Side-chain replacements in a nanobody designed against a MobQ relaxase

The target is a MobQ family relaxase from Lactococcus, possibly a single domain of it: MAIYHFEAKVISRGKGQSAIASASYRSGEKLYSERYNKFNFYGRSVAPKTFILKPSNAPDWTLDRQKLWNEVEKIEKSKNARLARDFILALPSELNEEELLLNYCQENFVNHGMVADIAIHRDHEENPHAHIMTTNRPFKENGEWGTRQWKVYFRDEQGNKIYDKKKKTYECSTQKTTDWDSKERLKQWRENWADIVIIEHHFL

The starting binder is a nanobody (VHH) of 116 residues: QLQLVESGGGLVQAGGSMRLSCAASGTISLNRVGWHRQAPGKQRELVAKIGFLLTKYDDSVKGRFTISRDNTKNTVYLQMNSLKVEDTAVYYCAAAPRRSPEFAYWGQGTQVTVSS

Predicted complex (target, then binder):
Amino acid sequence: MAIYHFEAKVISRGKGQSAIASASYRSGEKLYSERYNKFNFYGRSVAPKTFILKPSNAPDWTLDRQKLWNEVEKIEKSKNARLARDFILALPSELNEEELLLNYCQENFVNHGMVADIAIHRDHEENPHAHIMTTNRPFKENGEWGTRQWKVYFRDEQGNKIYDKKKKTYECSTQKTTDWDSKERLKQWRENWADIVIIEHHFL
Amino acid sequence: QLQLVESGGGLVQAGGSMRLSCAASGTISLNRVGWHRQAPGKQRELVAKIGFLLTKYDDSVKGRFTISRDNTKNTVYLQMNSLKVEDTAVYYCAAAPRRSPEFAYWGQGTQVTVSS
């Protein structure tokens, strides 16, 4: 059995978390929270090495950590909002782990429409880890925030929407825009990291 | 079961270049893939292999051959430059099952002939 660590958590406003505080903690960077009108800063004994990767259709401002997570706080209006997904990966110190990590993030998150805010922690030399905060909303091709879900209207044989007189609206179902919350996707992300570590270890 | 199909082989003059392609029937981004060759009367030998990022080459082809992959096309390539007559062989693409060190899926092979 391959030895690896992969953990995924949700950063949730309902649990008292914030995207800015979370990004500040992981990056070691001082960040201003527009929602709470305060700075966040968490000193670390070893400065993390950080990266932000974005899909091509995401606007360039998403590469600015403070701007990115303040804009996430703005678009996610619910008091219980799911603000980001946070991944914790143990890094295999005997490999080129930075390159491995960046390629993993590109293939598994960024190519699927997420912005990935990555921080490599080496506070404990024997146990290097990475935190990856990913955005929960896709971007439209024009660079605006996309939706989490959309309506699919039922249509008759002529292609017309079917009106429901009782509800005074057209019949529809709700479809998620992405599969990022699915158990199947989480299993795939976990297995992909394991496979990458195993494949590269076999080369050594 | 993953199926592999090689293409791009043929006749080339010594000193020339050729690119072989290995098209997979499914996702191979997380599989080890290797190019092997078998010359007449010789045993099959590994030429190059690729993991996720790491590559390794047989000493006889280092600096001349490059293995690469395009995961959007589920395809692995072997770029062969500065070809020599001794590179003449049937070239086979092989893949290991995920999490396995051993190649288990094999293509049918493509002939490469280098003329002097």

The site on the target is mostly helical. One stretch includes E99, L100, N103, Y104 and E107, and another runs from E191 to F203, likewise mixing acidic, polar and hydrophobic side chains. Numbering is sequential along each chain and follows no antibody scheme. All structures here are modeled, and every statement about binding is a prediction drawn from them, not a measurement.

Each design makes one replacement in the parent sequence, meaning the best binder so far. The starting nanobody cannot be placed on the target with confidence.

L30→N, in the binder's CDR1 loop, ranks lower than the starting sequence. A hydrophobic side chain gives way to a polar amide of similar size, but neither version has a reliable placement, so contacts cannot explain the result.

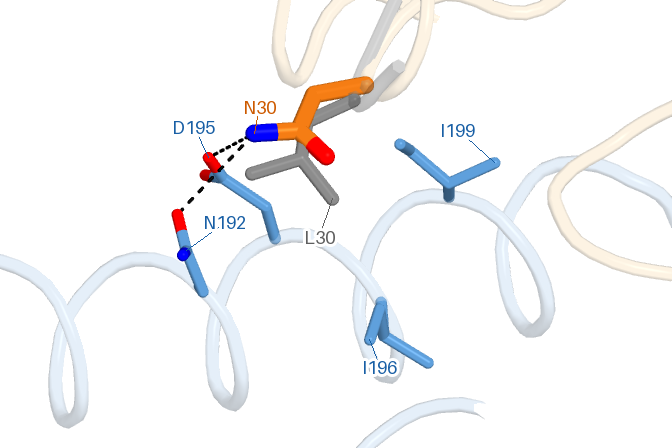
L30→N near target N192, D195, I196 and I199, with the old side chain in gray, the new one in orange and target residues in blue. Each close-up shows one of several predicted models, with close polar atoms joined by dashes; only those that persist from model to model count as bonds in the text.

G51→S, in CDR2, is predicted to impair binding. Serine adds a small hydroxyl side chain and restricts the backbone more than glycine does. With both models uncertain, it is unclear whether either effect matters.

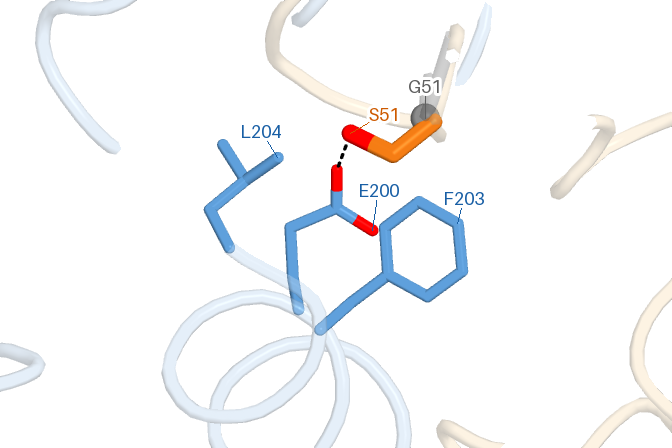
G51→S near target E200, F203 and L204, with the old binder laid onto the new pose.

K49→W, also in CDR2, is computed to be unfavorable. Trading a flexible, positive side chain for a large aromatic one leaves the binder's position unresolved, and the starting sequence remains the parent.

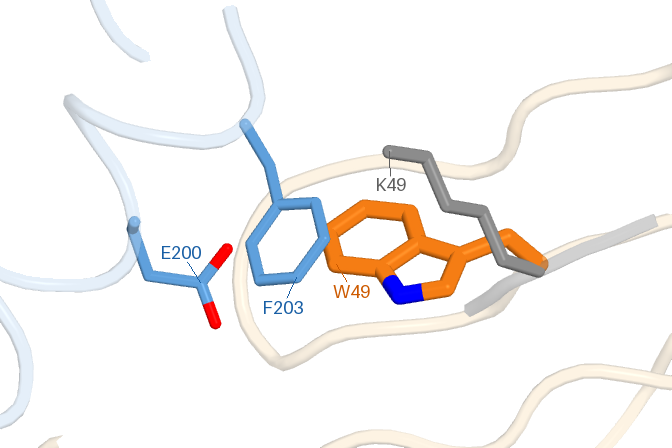
K49→W near target E200 and F203, with the old binder laid onto the new pose.

F52→Y, in CDR2, ranks higher and becomes the parent sequence. The nanobody now takes a well-defined position, with Y52 lying against target L100, N103, I196 and E200 and so spanning both helical stretches. Its side chain hydrogen-bonds to target E107, and its backbone to target E200. Tyrosine differs from phenylalanine only by a hydroxyl, which suggests that the bond to E107 helps fix the ring in place.

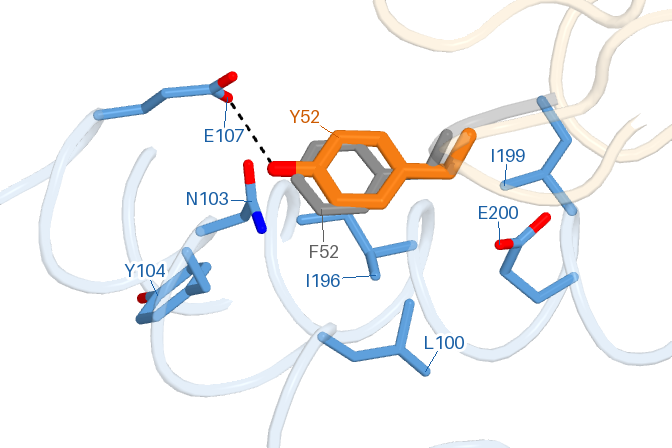
F52→Y among target L100, N103, Y104, E107, I196 and E200.

G51→L ranks far lower than this new parent. Binder G51 only grazes target I199, E200 and F203, and with leucine the complex is no longer modeled reliably. Since serine also ranks lower here, the position beside Y52 probably needs glycine's small size or backbone freedom.

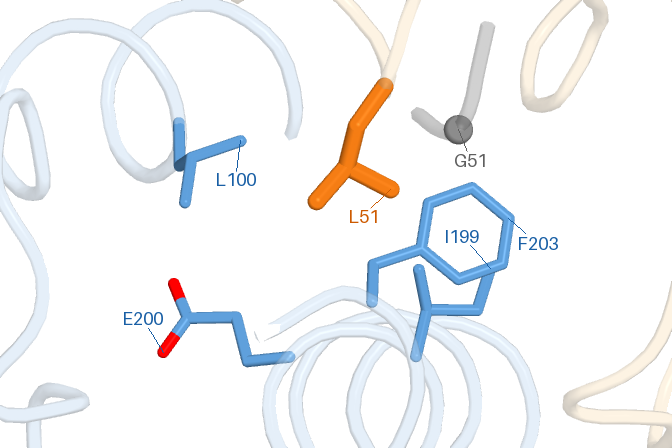
G51→L near target L100, I199, E200 and F203.

For L53→S, the prediction is weaker binding. In the parent, this CDR2 leucine rests against target E99, L100 and N103 while its backbone hydrogen-bonds to target E200. The serine design has no dependable placement, perhaps because a short polar group cannot cover the surface around target L100.

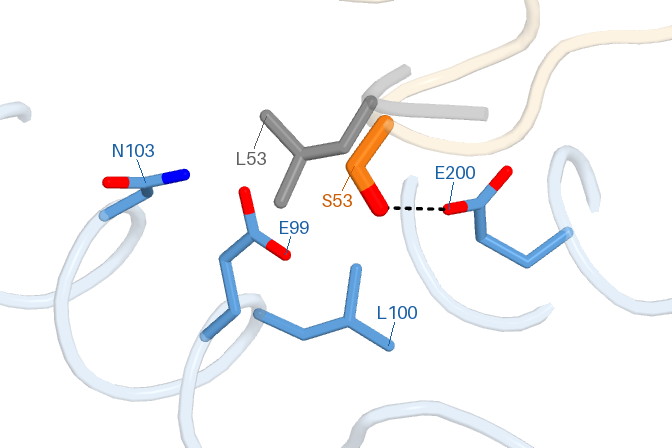
L53→S near target E99, L100, N103 and E200.

P101→Y, in CDR3, is computed to be strongly unfavorable. The proline makes only slight contact with target H202, yet tyrosine leaves the whole arrangement uncertain. The aromatic ring may be too large for this spot, though no trustworthy contacts show it.

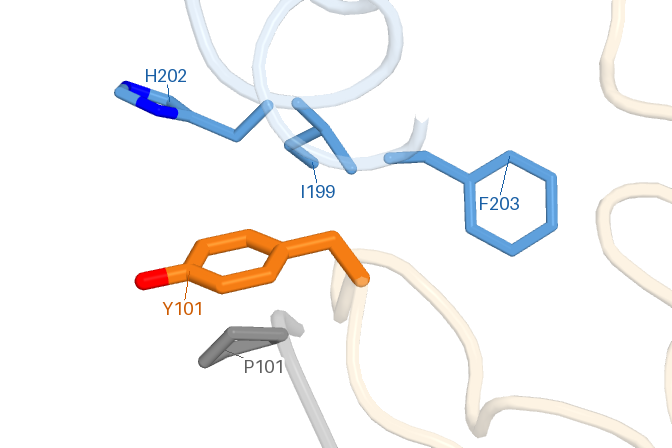
P101→Y near target I199, H202 and F203.

T55→Y, in CDR2, leaves the ranking about the same, so threonine stays. Both side chains merely brush target F203. Elsewhere, binder L54 gains contact with target L204 while binder L30 loses contact with target N192, with no evident net effect.

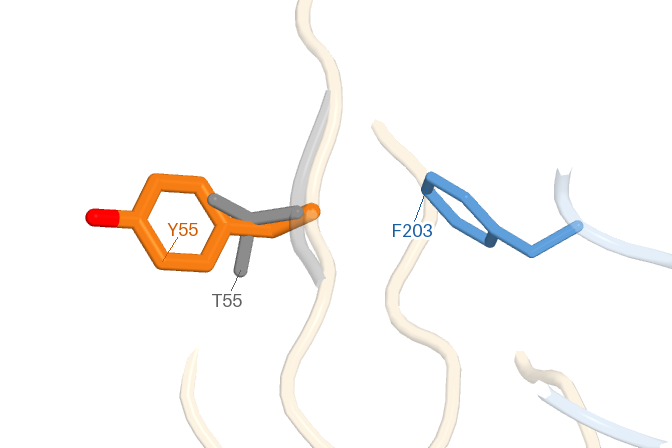
T55→Y beside target F203.

L30→I is predicted to impair binding. In the parent, binder L30 lies against target N192 and D195, whereas the isoleucine design cannot be positioned with confidence. The two residues match in size but branch at different carbons. Together with the asparagine result, this suggests that leucine's shape matters as well as its hydrophobicity.

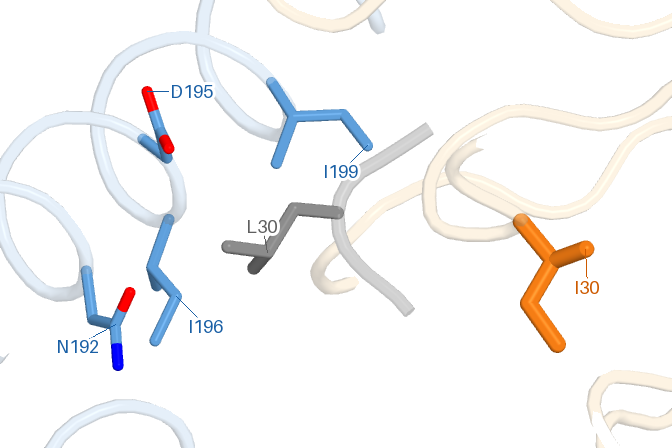
L30→I near target N192, D195, I196 and I199, with the variant laid onto the parent's pose.

With Y52→Q, the design ranks far lower, and its placement becomes uncertain. Glutamine can form hydrogen bonds, but it lacks the broad ring that lies across target L100, N103, I196 and E200. It is also shorter, and may not reach target E107.

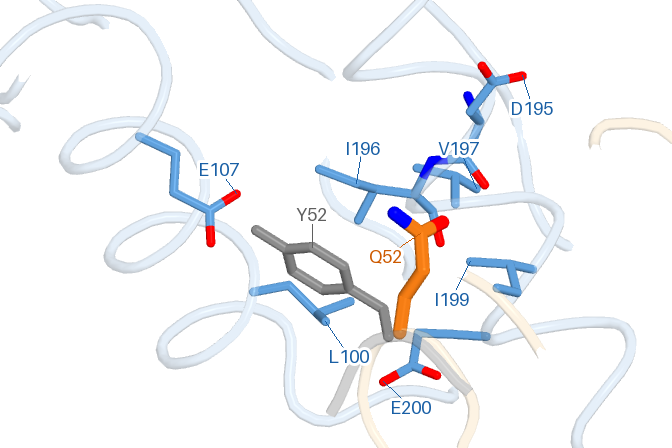
Y52→Q near target L100, E107, I196 and E200, with the variant laid onto the parent's pose.

L53→V is computed to be roughly neutral and is not carried forward. Valine keeps the contacts with target E99, L100 and N103 and the backbone bond to target E200. Binder Y52 gains packing with target Y104 and hydrogen bonds to the backbone of target N103 and Y104, without lifting the rank. Set beside serine, valine suggests that position 53 needs a hydrophobic side chain but allows some variation in length.

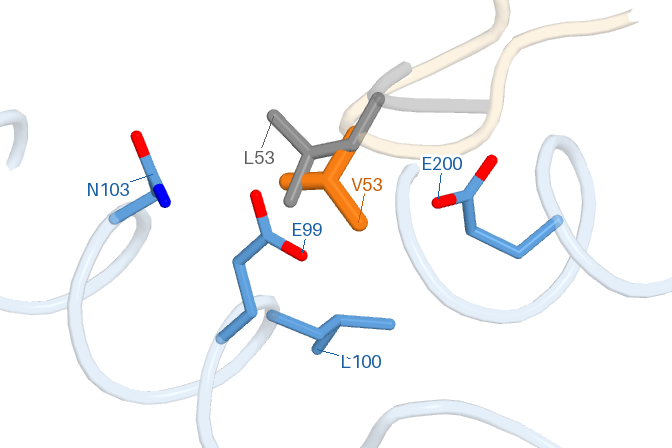
L53→V near target E99, L100, N103 and E200.

R32→L, in CDR1, is predicted to improve binding greatly, and it joins Y52 in the parent sequence. The arginine lies against target I199, while the leucine meets target F203. A compact hydrocarbon plausibly suits this nonpolar patch better than a long charged chain, which is costly to withdraw from water. New hydrogen bonds also appear from binder Y52 to the backbone of target N103 and from binder R98 to target N192, so some of the gain may come from better seating overall.

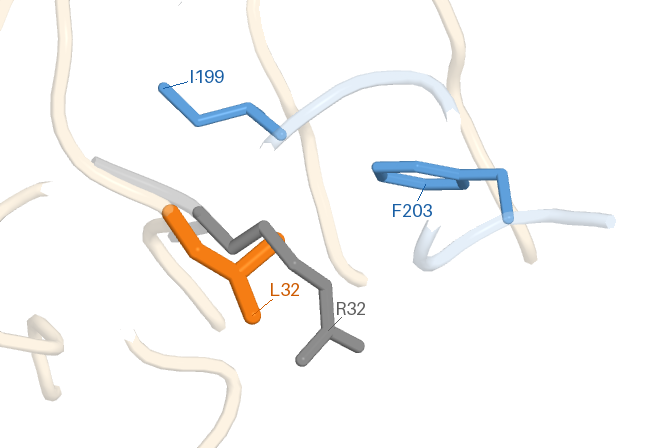
R32→L near target I199 and F203.

T55→I ranks about level with the updated parent and is set aside. Like threonine and tyrosine, isoleucine hardly reaches target F203. Position 55 seems too peripheral for its chemistry to count for much.

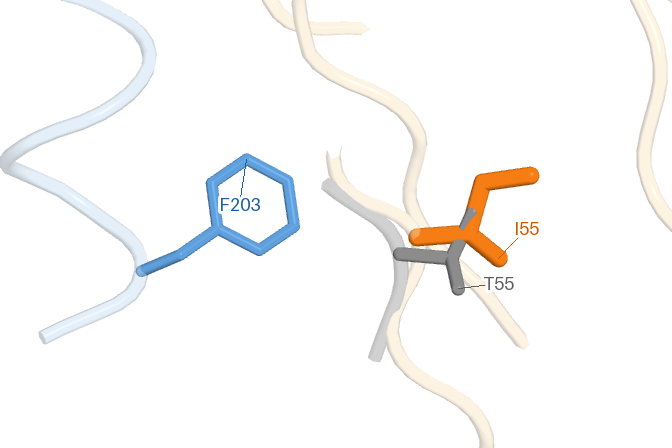
T55→I beside target F203.

R99→Y, in CDR3, is predicted to impair binding severely. Binder R99 forms a salt bridge with target D195 and lies against both D195 and I198. Tyrosine still touches D195 and hydrogen-bonds to it, but the charge pairing and the I198 contact are gone. A neutral hydroxyl appears to be a poor substitute for a positive charge on this acidic part of the helix.

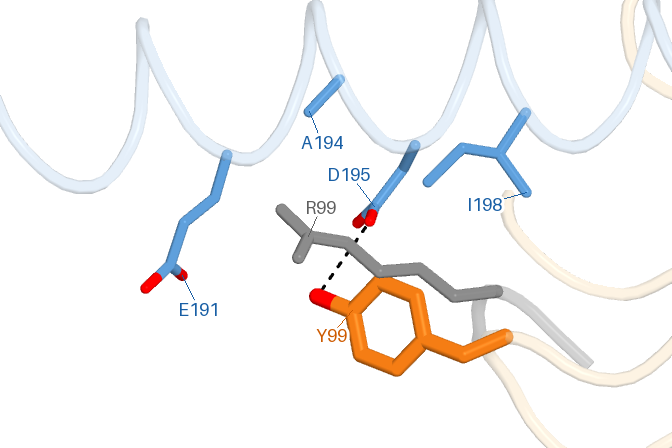
R99→Y near target E191, A194, D195 and I198.

Y52→K is computed to be highly unfavorable. In this parent, the tyrosine hydrogen-bonds to target E107 and to the backbone of target N103 and Y104 while packing between the helical stretches. Lysine could in principle pair with a nearby glutamate, yet no reliable complex emerges. The results for phenylalanine, glutamine and lysine together imply that this position needs both ring and hydroxyl.

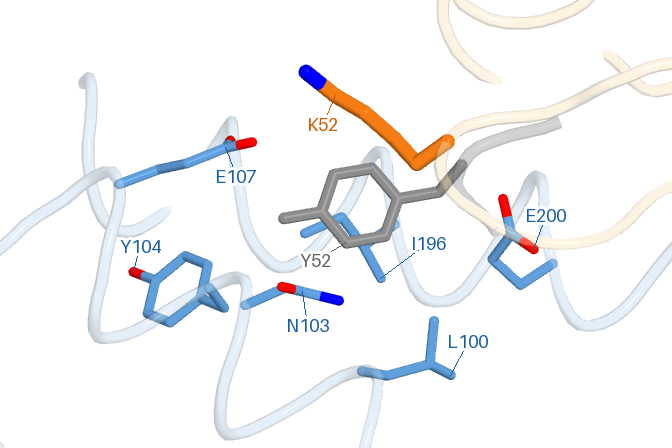
Y52→K among target L100, N103, Y104, E107, I196 and E200.

L54→H, in CDR2, ranks lower. Histidine keeps leucine's contacts with target E200 and F203, including the backbone bond to E200. It even adds another hydrogen bond to E200, and binder N71 gains one to target E107. The contacts alone do not explain the drop. One possibility is that polar bonds, which compete with water, fail to repay the loss of leucine's nonpolar surface against F203.

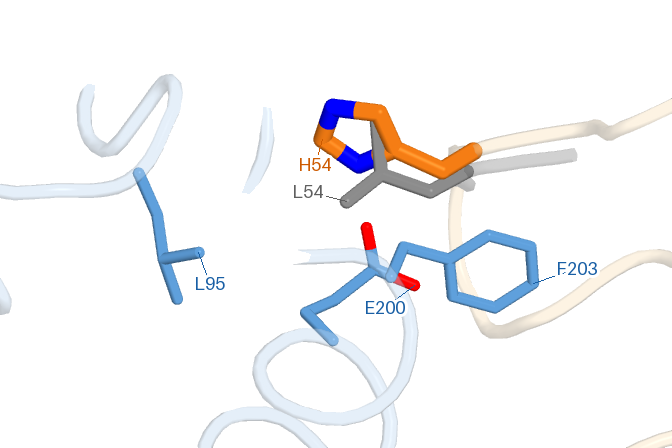
L54→H near target L95, E200 and F203.

I50→L, in CDR2, makes little difference to predicted binding, and the parent keeps isoleucine. Either residue has only glancing contact with target F203. The hydrogen bond from binder R98 to target N192 disappears, which suggests that it contributes little by itself.

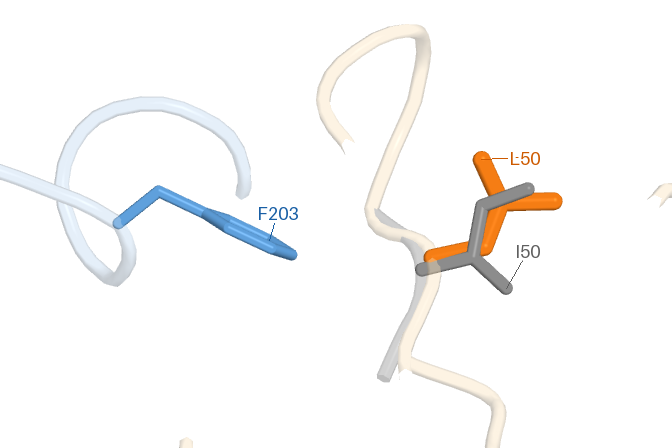
I50→L beside target F203.

P101→I is computed to be favorable and enters the parent sequence. Proline by now sits against target H202, and isoleucine does too, so the changes in contact lie elsewhere. Binder L32 gains packing with H202, binder K49 hydrogen-bonds to it, and binder R98 settles against target D195 as binder L30 leaves that residue. Given the result for tyrosine in an earlier parent, a medium-sized aliphatic side chain may let the loops close around H202 where a large ring does not.

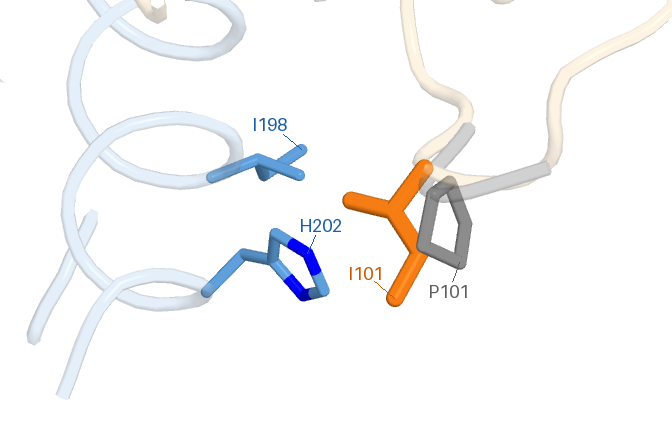
P101→I near target I198 and H202.

The best design overall carries R32→L/F52→Y/P101→I. It ranks far higher than the start, and its interface is predicted with confidence.

Its sequence is: QLQLVESGGGLVQAGGSMRLSCAASGTISLNLVGWHRQAPGKQRELVAKIGYLLTKYDDSVKGRFTISRDNTKNTVYLQMNSLKVEDTAVYYCAAAPRRSIEFAYWGQGTQVTVSS

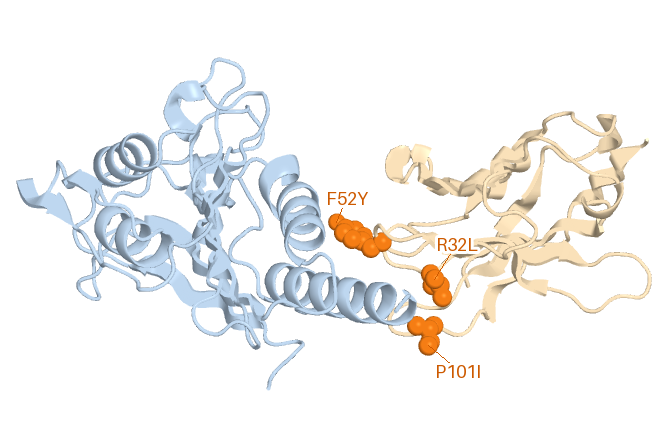
The whole final complex, with the target in pale blue, the binder in pale orange and the side chains of R32→L/F52→Y/P101→I as orange spheres.

Against this target, the predictions favor a binder anchored by CDR2. Binder Y52 spans the two helical stretches and bonds to target E107, while the backbone of binder residues 52 to 54 holds target E200. Around that tyrosine, the preferred residues are glycine at 51, leucine or valine at 53, and leucine at 54.

Near target H202 and F203, the models favor aliphatic side chains at binder 32 and 101, with binder K49 hydrogen-bonding to H202 and binder K56 lying against F203. The acidic patch appears to want positive charge: binder R98 and R99 both form salt bridges with target D195, and R99 also pairs with target E191. Binder L30 covers target N192 and I196 nearby.

The predictions argue against replacing binder Y52 or L30, adding a side chain at 51, putting polar residues at 53 or 54, and placing large aromatics at 49, 99 or 101. Binder positions 50 and 55 tolerate the replacements tried, but offer no predicted gain.